Designing a minibinder against a DUF2591 domain-containing protein

A tryptophan on one of the target's strands is the landmark of this site, with an arginine and a phenylalanine next along the chain and more aromatic and charged side chains nearby. The target is a DUF2591 domain-containing protein, and the binder is a 73-residue minibinder that meets it with two helices. All structures and effects on binding described here are computed, not measured.

Target sequence: MGEFVEVKTAELVGAALDWAVARVEAVENLVLRKGQPAFERDFDPDCWADDHDMKLFKCWRFYTPSTDWGQGGPLIDKFKIGITHDRLDKKGLACQAIPKASPFPSYGGTTLTAACRAIVASKLGETVSIPRELLP

Starting binder: SPMEEEIKRRLRRVIRKHLALAKEEGKGSEETMDVLEDLLEQFKQKAKKKFGASDEDLQKMIDRETEIELRNQ

Backbone model:
Amino acid sequence: MGEFVEVKTAELVGAALDWAVARVEAVENLVLRKGQPAFERDFDPDCWADDHDMKLFKCWRFYTPSTDWGQGGPLIDKFKIGITHDRLDKKGLACQAIPKASPFPSYGGTTLTAACRAIVASKLGETVSIPRELLP
Amino acid sequence: SPMEEEIKRRLRRVIRKHLALAKEEGKGSEETMDVLEDLLEQFKQKAKKKFGASDEDLQKMIDRETEIELRNQ
Repeated sequence: MGEFVEVKTAELVGAALDWAVARVEAVENLVLRKGQPAFERDFDPDCWADDHDMKLFKCWRFYTPSTDWGQGGPLIDKFKIGITHDRLDKKGLACQAIPKASPFPSYGGTTLTAACRAIVASKLGETVSIPRELLP
Repeated sequence: SPMEEEIKRRLRRVIRKHLALAKEEGKGSEETMDVLEDLLEQFKQKAKKKFGASDEDLQKMIDRETEIELRNQ
């Protein structure tokens, strides 16, 4: 990760939004793989292997809370995000997300995008530094 | 040989465990294969160190066993 760019939280989408959420969540062992946040975890293929060299594998998984309900759904509950559908924003109808920590709404075309923006806004503010490689 | 069969047994367990976890976690095929490729490279380096097998022999085993396991999905 080299150069950082200041980005409006309300404009974050995709990998950039996921990265900002990873910052809020202090995701351990965070790396960037193929332009996407990812984390490493231990992988043990066989409890029968006793030797050290054949047990210690690492594998990675993409961190995609803004598009993966298995990752993003728990965050909605954790941050007590209020979700309202079919709310008018300046570009038409959207999902509205209001976090417990702030009265200010965030918007997105999907529930997870709106919720992740709300989380980032409440914890990191209206702008966030994003690695340039995660931006279009 | 007994060494080759032990290497293949351990290799199949790596592949099968990974594919089972990927299925349980709902990973897409691209992510599944990218992670598998990384795990198989780790396996090759470990097997070279532990068993003294050549890189070429290990890569042939890996390619063959991976093809078989993917076909069985």

Each mutant is made from, and compared with, the best design so far, which I call the template.

The first mutation is Lys27 to Gln, in the binder loop between the helices. The lysine rests against target Arg61 and lies close to the like charge of target Arg41. The change is predicted to be beneficial, and this mutant becomes the template. Gln27 keeps the Arg61 contact, and binder Glu31 gains a salt bridge to that arginine, although binder Arg10 loses one to target Asp51. Taking a positive charge away from two arginines probably relieves repulsion.

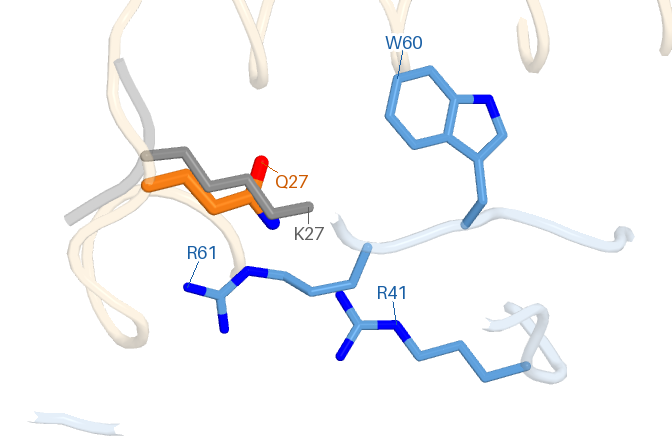
Lys27 to Gln near target Arg41, Trp60 and Arg61, with the old side chain gray, the new one orange and target residues blue. Here and below, any dashes link polar atoms that lie close in one sampled model; the text goes by what most predictions agree on, which may be fewer bonds.

Next comes Val35 to Phe in the binder's second helix, where the valine touches target Trp60. Computed binding goes down. The ring reaches target Arg33, Trp60, Arg61 and Phe62, but binder Gln27 and Glu31 lose their interactions with Arg61. The extra bulk seems to disturb its neighbors, so touching more residues need not mean a better fit.

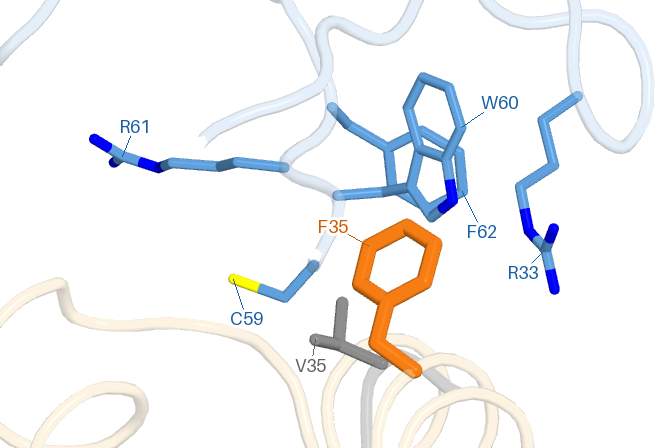
Val35 to Phe, with target Arg33, Cys59, Trp60, Arg61 and Phe62.

A double mutant combines Glu25 to Asp with Leu39 to Phe. Glu25, in the first helix, forms salt bridges with target Arg41 and Arg61, while Leu39, in the second, lies against target Phe43, Phe57 and Cys59. The pair is predicted to be strongly deleterious. The complex cannot be modelled reliably, so there are no new contacts to read. A shorter acid might fall short of the arginines and a ring might crowd the hydrophobic patch, but the effects cannot be separated here.

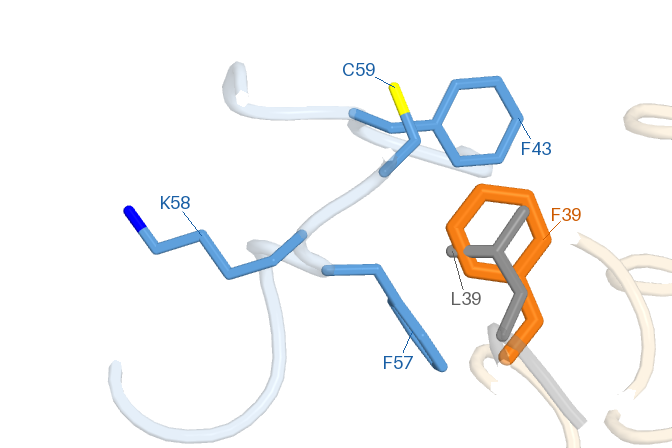
Leu39 to Phe, with target Phe43, Phe57, Lys58 and Cys59.

Binder Asp34, in the second helix, touches target Trp60 and forms a salt bridge with target Lys34. With Asp34 to Lys, the modelled interaction gets weaker. The new lysine contacts both residues and target Phe62 too, but it puts a positive charge beside the target's own lysine, which is the likely cost.

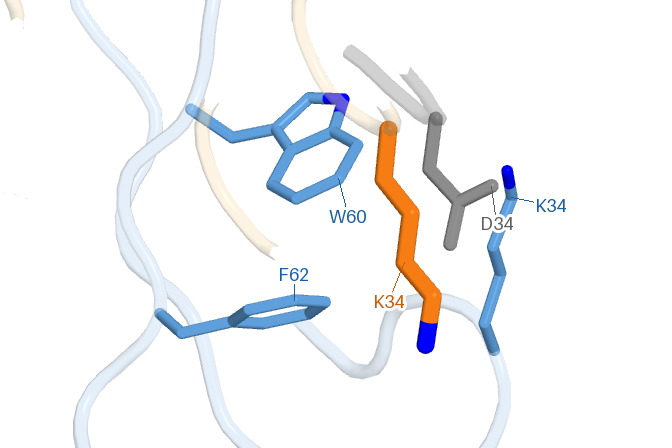
Asp34 to Lys, with target Lys34, Trp60 and Phe62.

One helical turn earlier is Glu31 to Lys. The glutamate pairs with target Arg61, leans on target Phe62 and hydrogen bonds to that residue's backbone. This mutation is predicted to be harmful. Lys31 touches target Gln36 and Phe62, but the salt bridge and hydrogen bond are gone. Both depend on the carboxylate, whose loss plausibly explains the result.

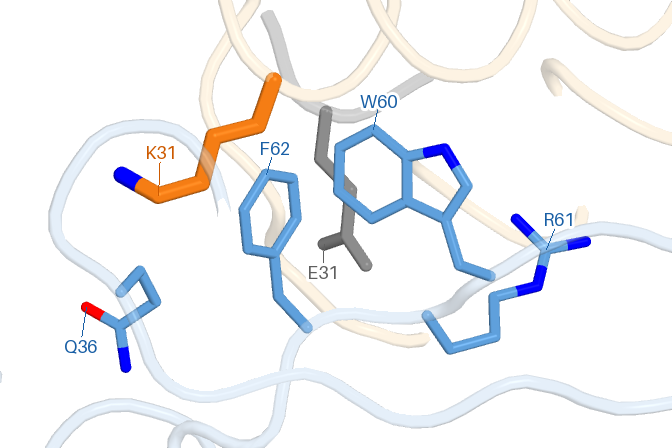
Glu31 to Lys, with target Gln36, Trp60, Arg61 and Phe62.

Asp34 to Leu again replaces the acid that sits by target Trp60 and pairs with target Lys34. Computed binding goes up, and the leucine is carried forward in the template. It contacts the same two residues without a salt bridge, while binder Arg10 regains its bridge to target Asp51. A nonpolar side chain probably suits the indole ring and the hydrocarbon stem of the target's lysine. The charge pair at position 34 appears dispensable, so the earlier lysine mutant more likely suffers from the charge it adds.

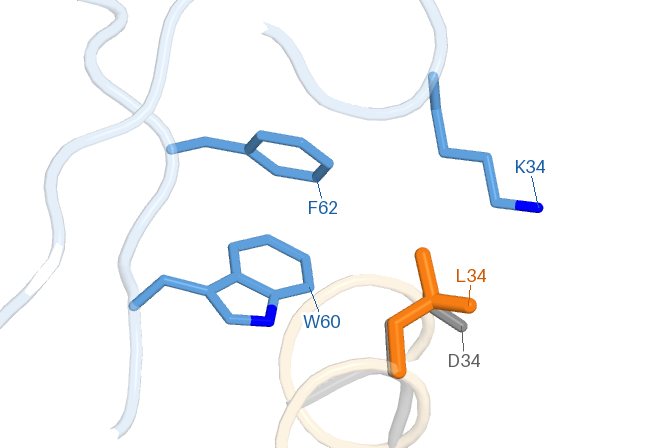
Asp34 to Leu, with target Lys34, Trp60 and Phe62.

Glu31 to Ser puts a small, neutral residue in place of the glutamate that engages target Arg61 and the backbone of target Phe62. The predicted effect is deleterious. Serine still touches Phe62 but makes neither polar interaction, and new hydrogen bonds from binder Lys17 and Glu25 do not compensate. Since lysine and serine both fall behind, the acid itself seems to matter.

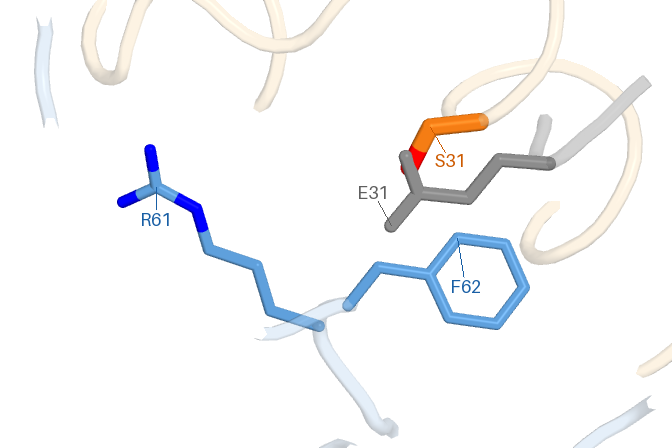
Glu31 to Ser, with target Arg61 and Phe62.

Glu25 to Ala trims the side chain that bridges target Arg41 and Arg61. The modelled interaction weakens. Alanine only grazes Arg61 and offers no charge to either arginine, which probably accounts for the drop.

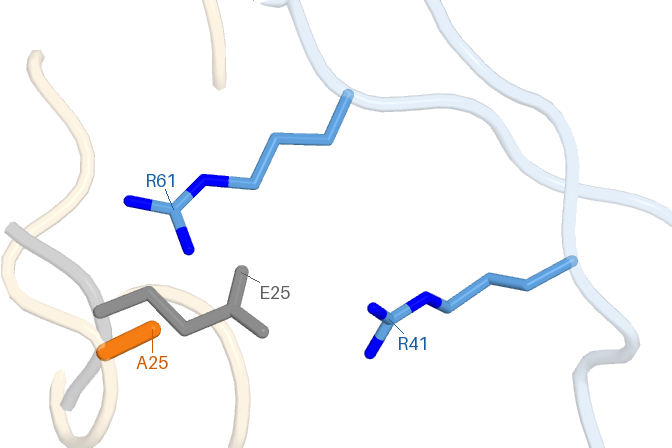
Glu25 to Ala, with target Arg41 and Arg61.

The next mutant pairs Arg13 to His with Leu39 to Phe. Arg13, in the first helix, touches target Cys47, and Leu39 contacts target Phe43, Phe57 and Cys59. Computed binding falls sharply. His13 keeps the Cys47 contact and hydrogen bonds to the backbone of target Pro45. Phe39 stays against both phenylalanines but loses Cys59, and binder Val14 comes away from target Phe57. Both mutants containing Phe39 fare badly in the models, which casts suspicion on the ring, although it is never tested alone.

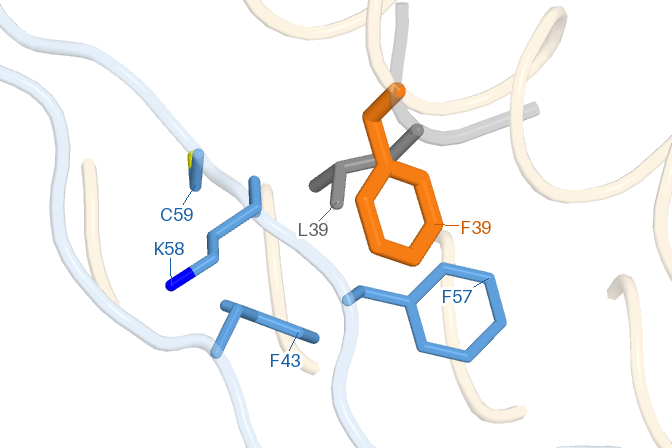
Leu39 to Phe beside target Phe43, Phe57, Lys58 and Cys59.

His18 to Phe arrives together with Ser29 to Arg. His18, in the first helix, touches target Phe43, while Ser29, in the second, has no consistent contact with the target. The combination is predicted to be helpful, and both mutations join the template. Phe18 touches target Cys59 as well as Phe43, and Arg29 makes no lasting contact. Binder Arg10 also trades its Asp51 salt bridge for a hydrogen bond to the backbone of target Cys47. Better filling of the hydrophobic patch is a reasonable explanation, but neither mutation can be credited individually.

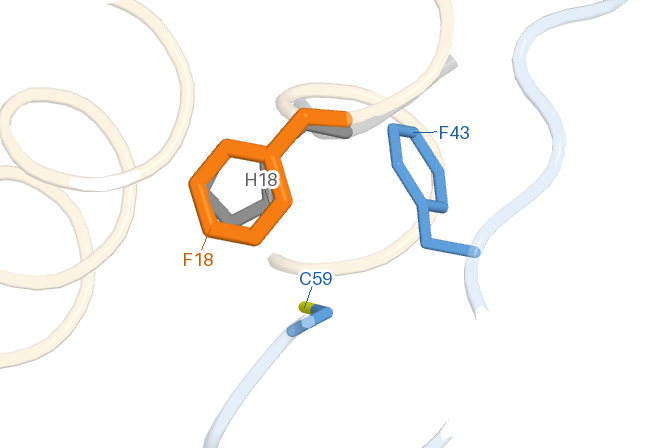
His18 to Phe, with target Phe43 and Cys59.

Two second-helix neighbors change next, Gln42 to Trp and Phe43 to Asp. Gln42 touches target Phe57 and Lys58 and hydrogen bonds to the Lys58 backbone, while the binder's Phe43 lies against target Trp48 and Phe57. The modelled interaction gets much weaker. Trp42 spreads over target Pro45, Lys55, Leu56 and Phe57 but loses the backbone bond. Asp43 hydrogen bonds to Trp48 and no longer reaches Phe57. Either the lost bond or a charge placed among aromatic rings could be responsible.

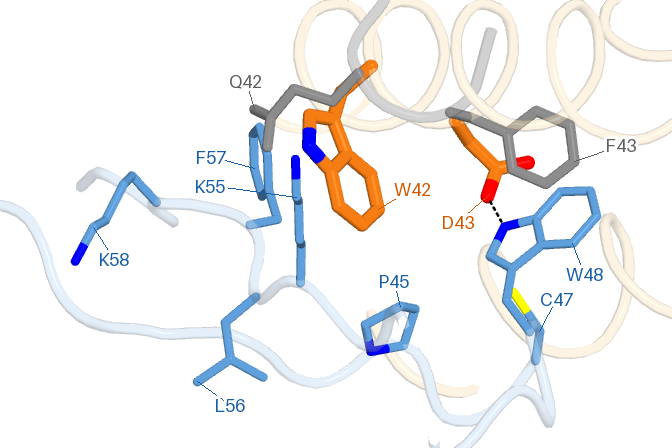
Gln42 to Trp and Phe43 to Asp, with target Pro45, Cys47, Trp48, Lys55, Leu56, Phe57 and Lys58.

Arg10 to Gln alters a first-helix residue that touches target Cys47 and Trp48 and hydrogen bonds to the Cys47 backbone. It is predicted to be neutral, and the template keeps arginine. Gln10 touches the same residues and bonds to the Trp48 backbone instead, suggesting that this position does not need a positive charge.

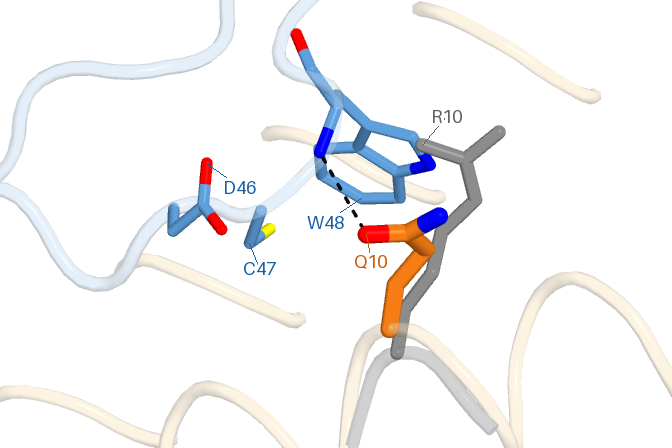
Arg10 to Gln, with target Asp46, Cys47 and Trp48.

With Phe18 to Pro, the binder gives up the ring that contacts target Phe43 and Cys59. The mutation is predicted to be very harmful. Proline keeps only the Phe43 contact, and binder Arg13 and Leu21 lose interactions too. Because proline lacks the amide hydrogen that a helix uses, distortion of the first helix may matter as much as the missing ring.

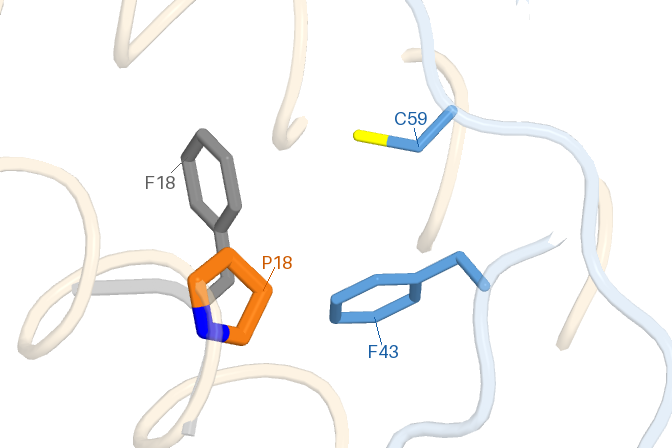
Phe18 to Pro, with target Phe43 and Cys59.

Leu39 to Ala shortens the side chain lying among target Phe43, Phe57 and Cys59. Computed binding goes down steeply. Alanine makes only a faint contact with Phe57, presumably leaving a cavity in the middle of the interface. As a single mutation, this is direct evidence that the models depend on Leu39.

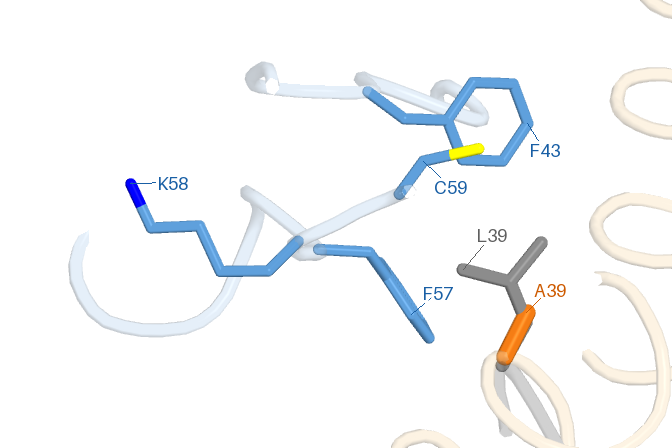
Leu39 to Ala, with target Phe43, Phe57, Lys58 and Cys59.

Leu21 to Lys and Asp38 to Lys add a lysine to each helix. Leu21 touches target Phe43, and Asp38 touches target Trp60. Together they are predicted to be deleterious. Both contacts persist, but Lys21 sits near the like charge of target Arg41, and binder Glu25 no longer lies as snugly against target Arg61. Repulsion would fit the result at position 27, though Lys38 may contribute as well.

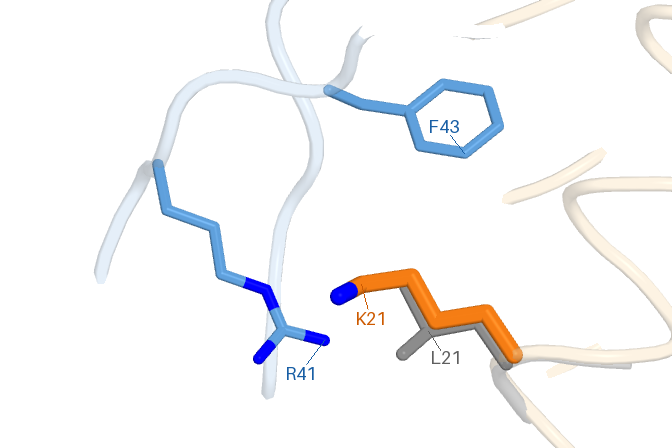
Leu21 to Lys, with target Arg41 and Phe43.

Another mutant combines Leu39 to Met with Phe43 to Leu. Leu39 contacts target Phe43, Phe57 and Cys59, and the binder's Phe43 contacts target Trp48 and Phe57. The modelled interaction gets weaker. Met39 loses Phe57, while Leu43 keeps both partners with a smaller side chain. Both replacements are hydrophobic, so shape seems to count here, at one position or both.

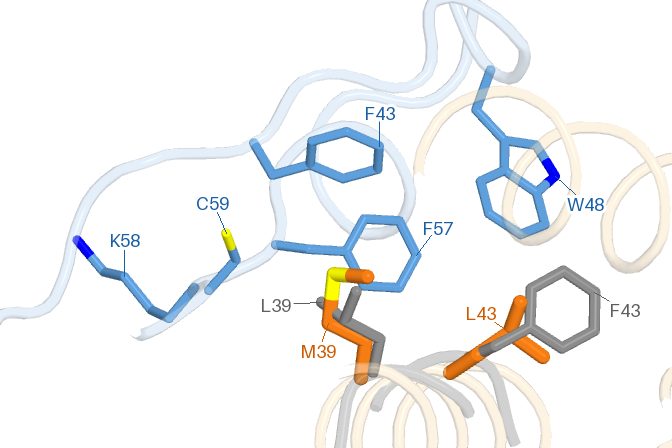
Leu39 to Met and Phe43 to Leu, with target Phe43, Trp48, Phe57, Lys58 and Cys59.

Glu25 to Ile sets a branched, nonpolar residue where the acid pairs with target Arg41 and Arg61. Computed binding drops. Isoleucine still touches Arg61, but both salt bridges disappear, and binder Gln27 and Glu31 lose their hold on that arginine. Taken with the alanine mutant, this suggests that bulk cannot stand in for the charge.

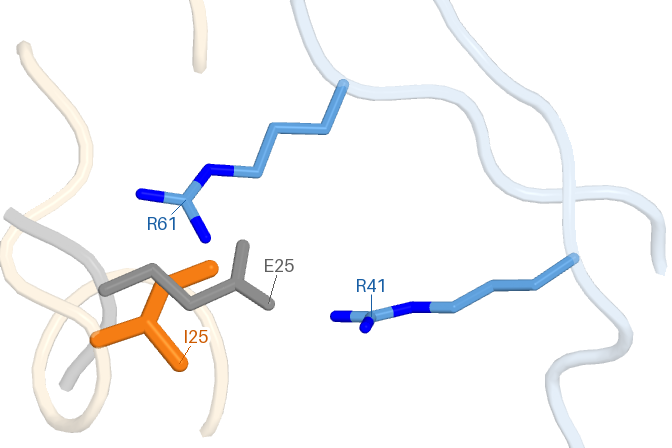
Glu25 to Ile, with target Arg41 and Arg61.

Arg10 to Phe is paired with Ala47 to Pro. Arg10 touches target Cys47 and Trp48 and bonds to the Cys47 backbone, while Ala47, in the second helix, just brushes Trp48. The prediction is that the pair is harmful. Phe10 reaches target Pro45, Cys47, Trp48, Met54 and Phe57, and Pro47 touches target Asp53, but the binder's Phe43 loses Trp48. The cause could be a proline-strained helix or the loss of the backbone bond that both arginine and glutamine supply at position 10.

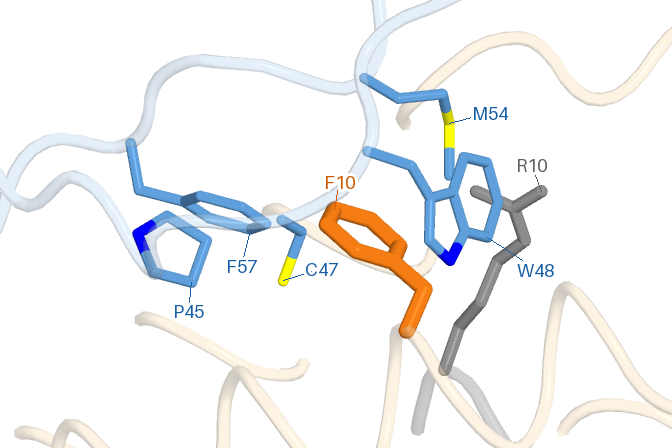
Arg10 to Phe, with target Pro45, Cys47, Trp48, Met54 and Phe57.

Phe51 to Leu changes a second-helix residue that has only marginal contact with target Trp48. It is predicted to be harmless, with no gain either, so the template stands. Leucine is just as distant, and although binder Lys50 loses its Trp48 contact, this edge of the interface seems to contribute little.

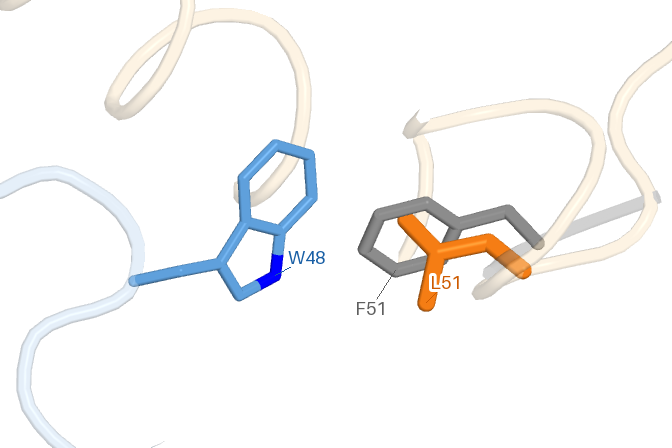
Phe51 to Leu, with target Trp48.

The best design overall carries His18 to Phe, Lys27 to Gln, Ser29 to Arg and Asp34 to Leu. Its computed binding is far better than that of the starting binder, and its interface is modelled with confidence.

Final binder: SPMEEEIKRRLRRVIRKFLALAKEEGQGREETMLVLEDLLEQFKQKAKKKFGASDEDLQKMIDRETEIELRNQ

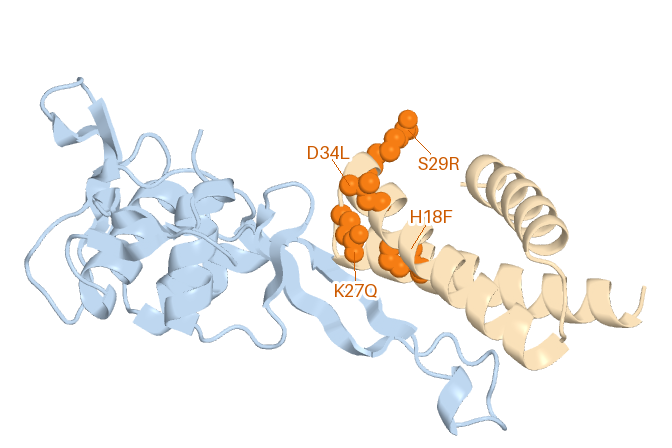
The whole final complex, with the target pale blue, the binder pale orange and the side chains that differ from the start as orange spheres.

For this target, the predictions favor a closely fitted hydrophobic center. Binder Leu39 and Phe18 cover the patch formed by target Phe43, Phe57 and Cys59, with leucine the best residue tried at 39. Binder Phe43 against target Trp48 and Phe57, and Gln42 against the target backbone, look worth keeping, though they are changed only in pairs. Beside target Trp60, the models prefer leucine at 34 to either charge, and valine at 35 to a large ring.

Around target Arg41 and Arg61, they favor glutamates at binder positions 25 and 31 and a neutral residue at 27. Position 10 accepts arginine or glutamine, and 51 accepts phenylalanine or leucine. The predictions argue against positive charges near the target's arginines or its Lys34, against proline within the helices, and against shrinking, or probably enlarging, the side chain at 39.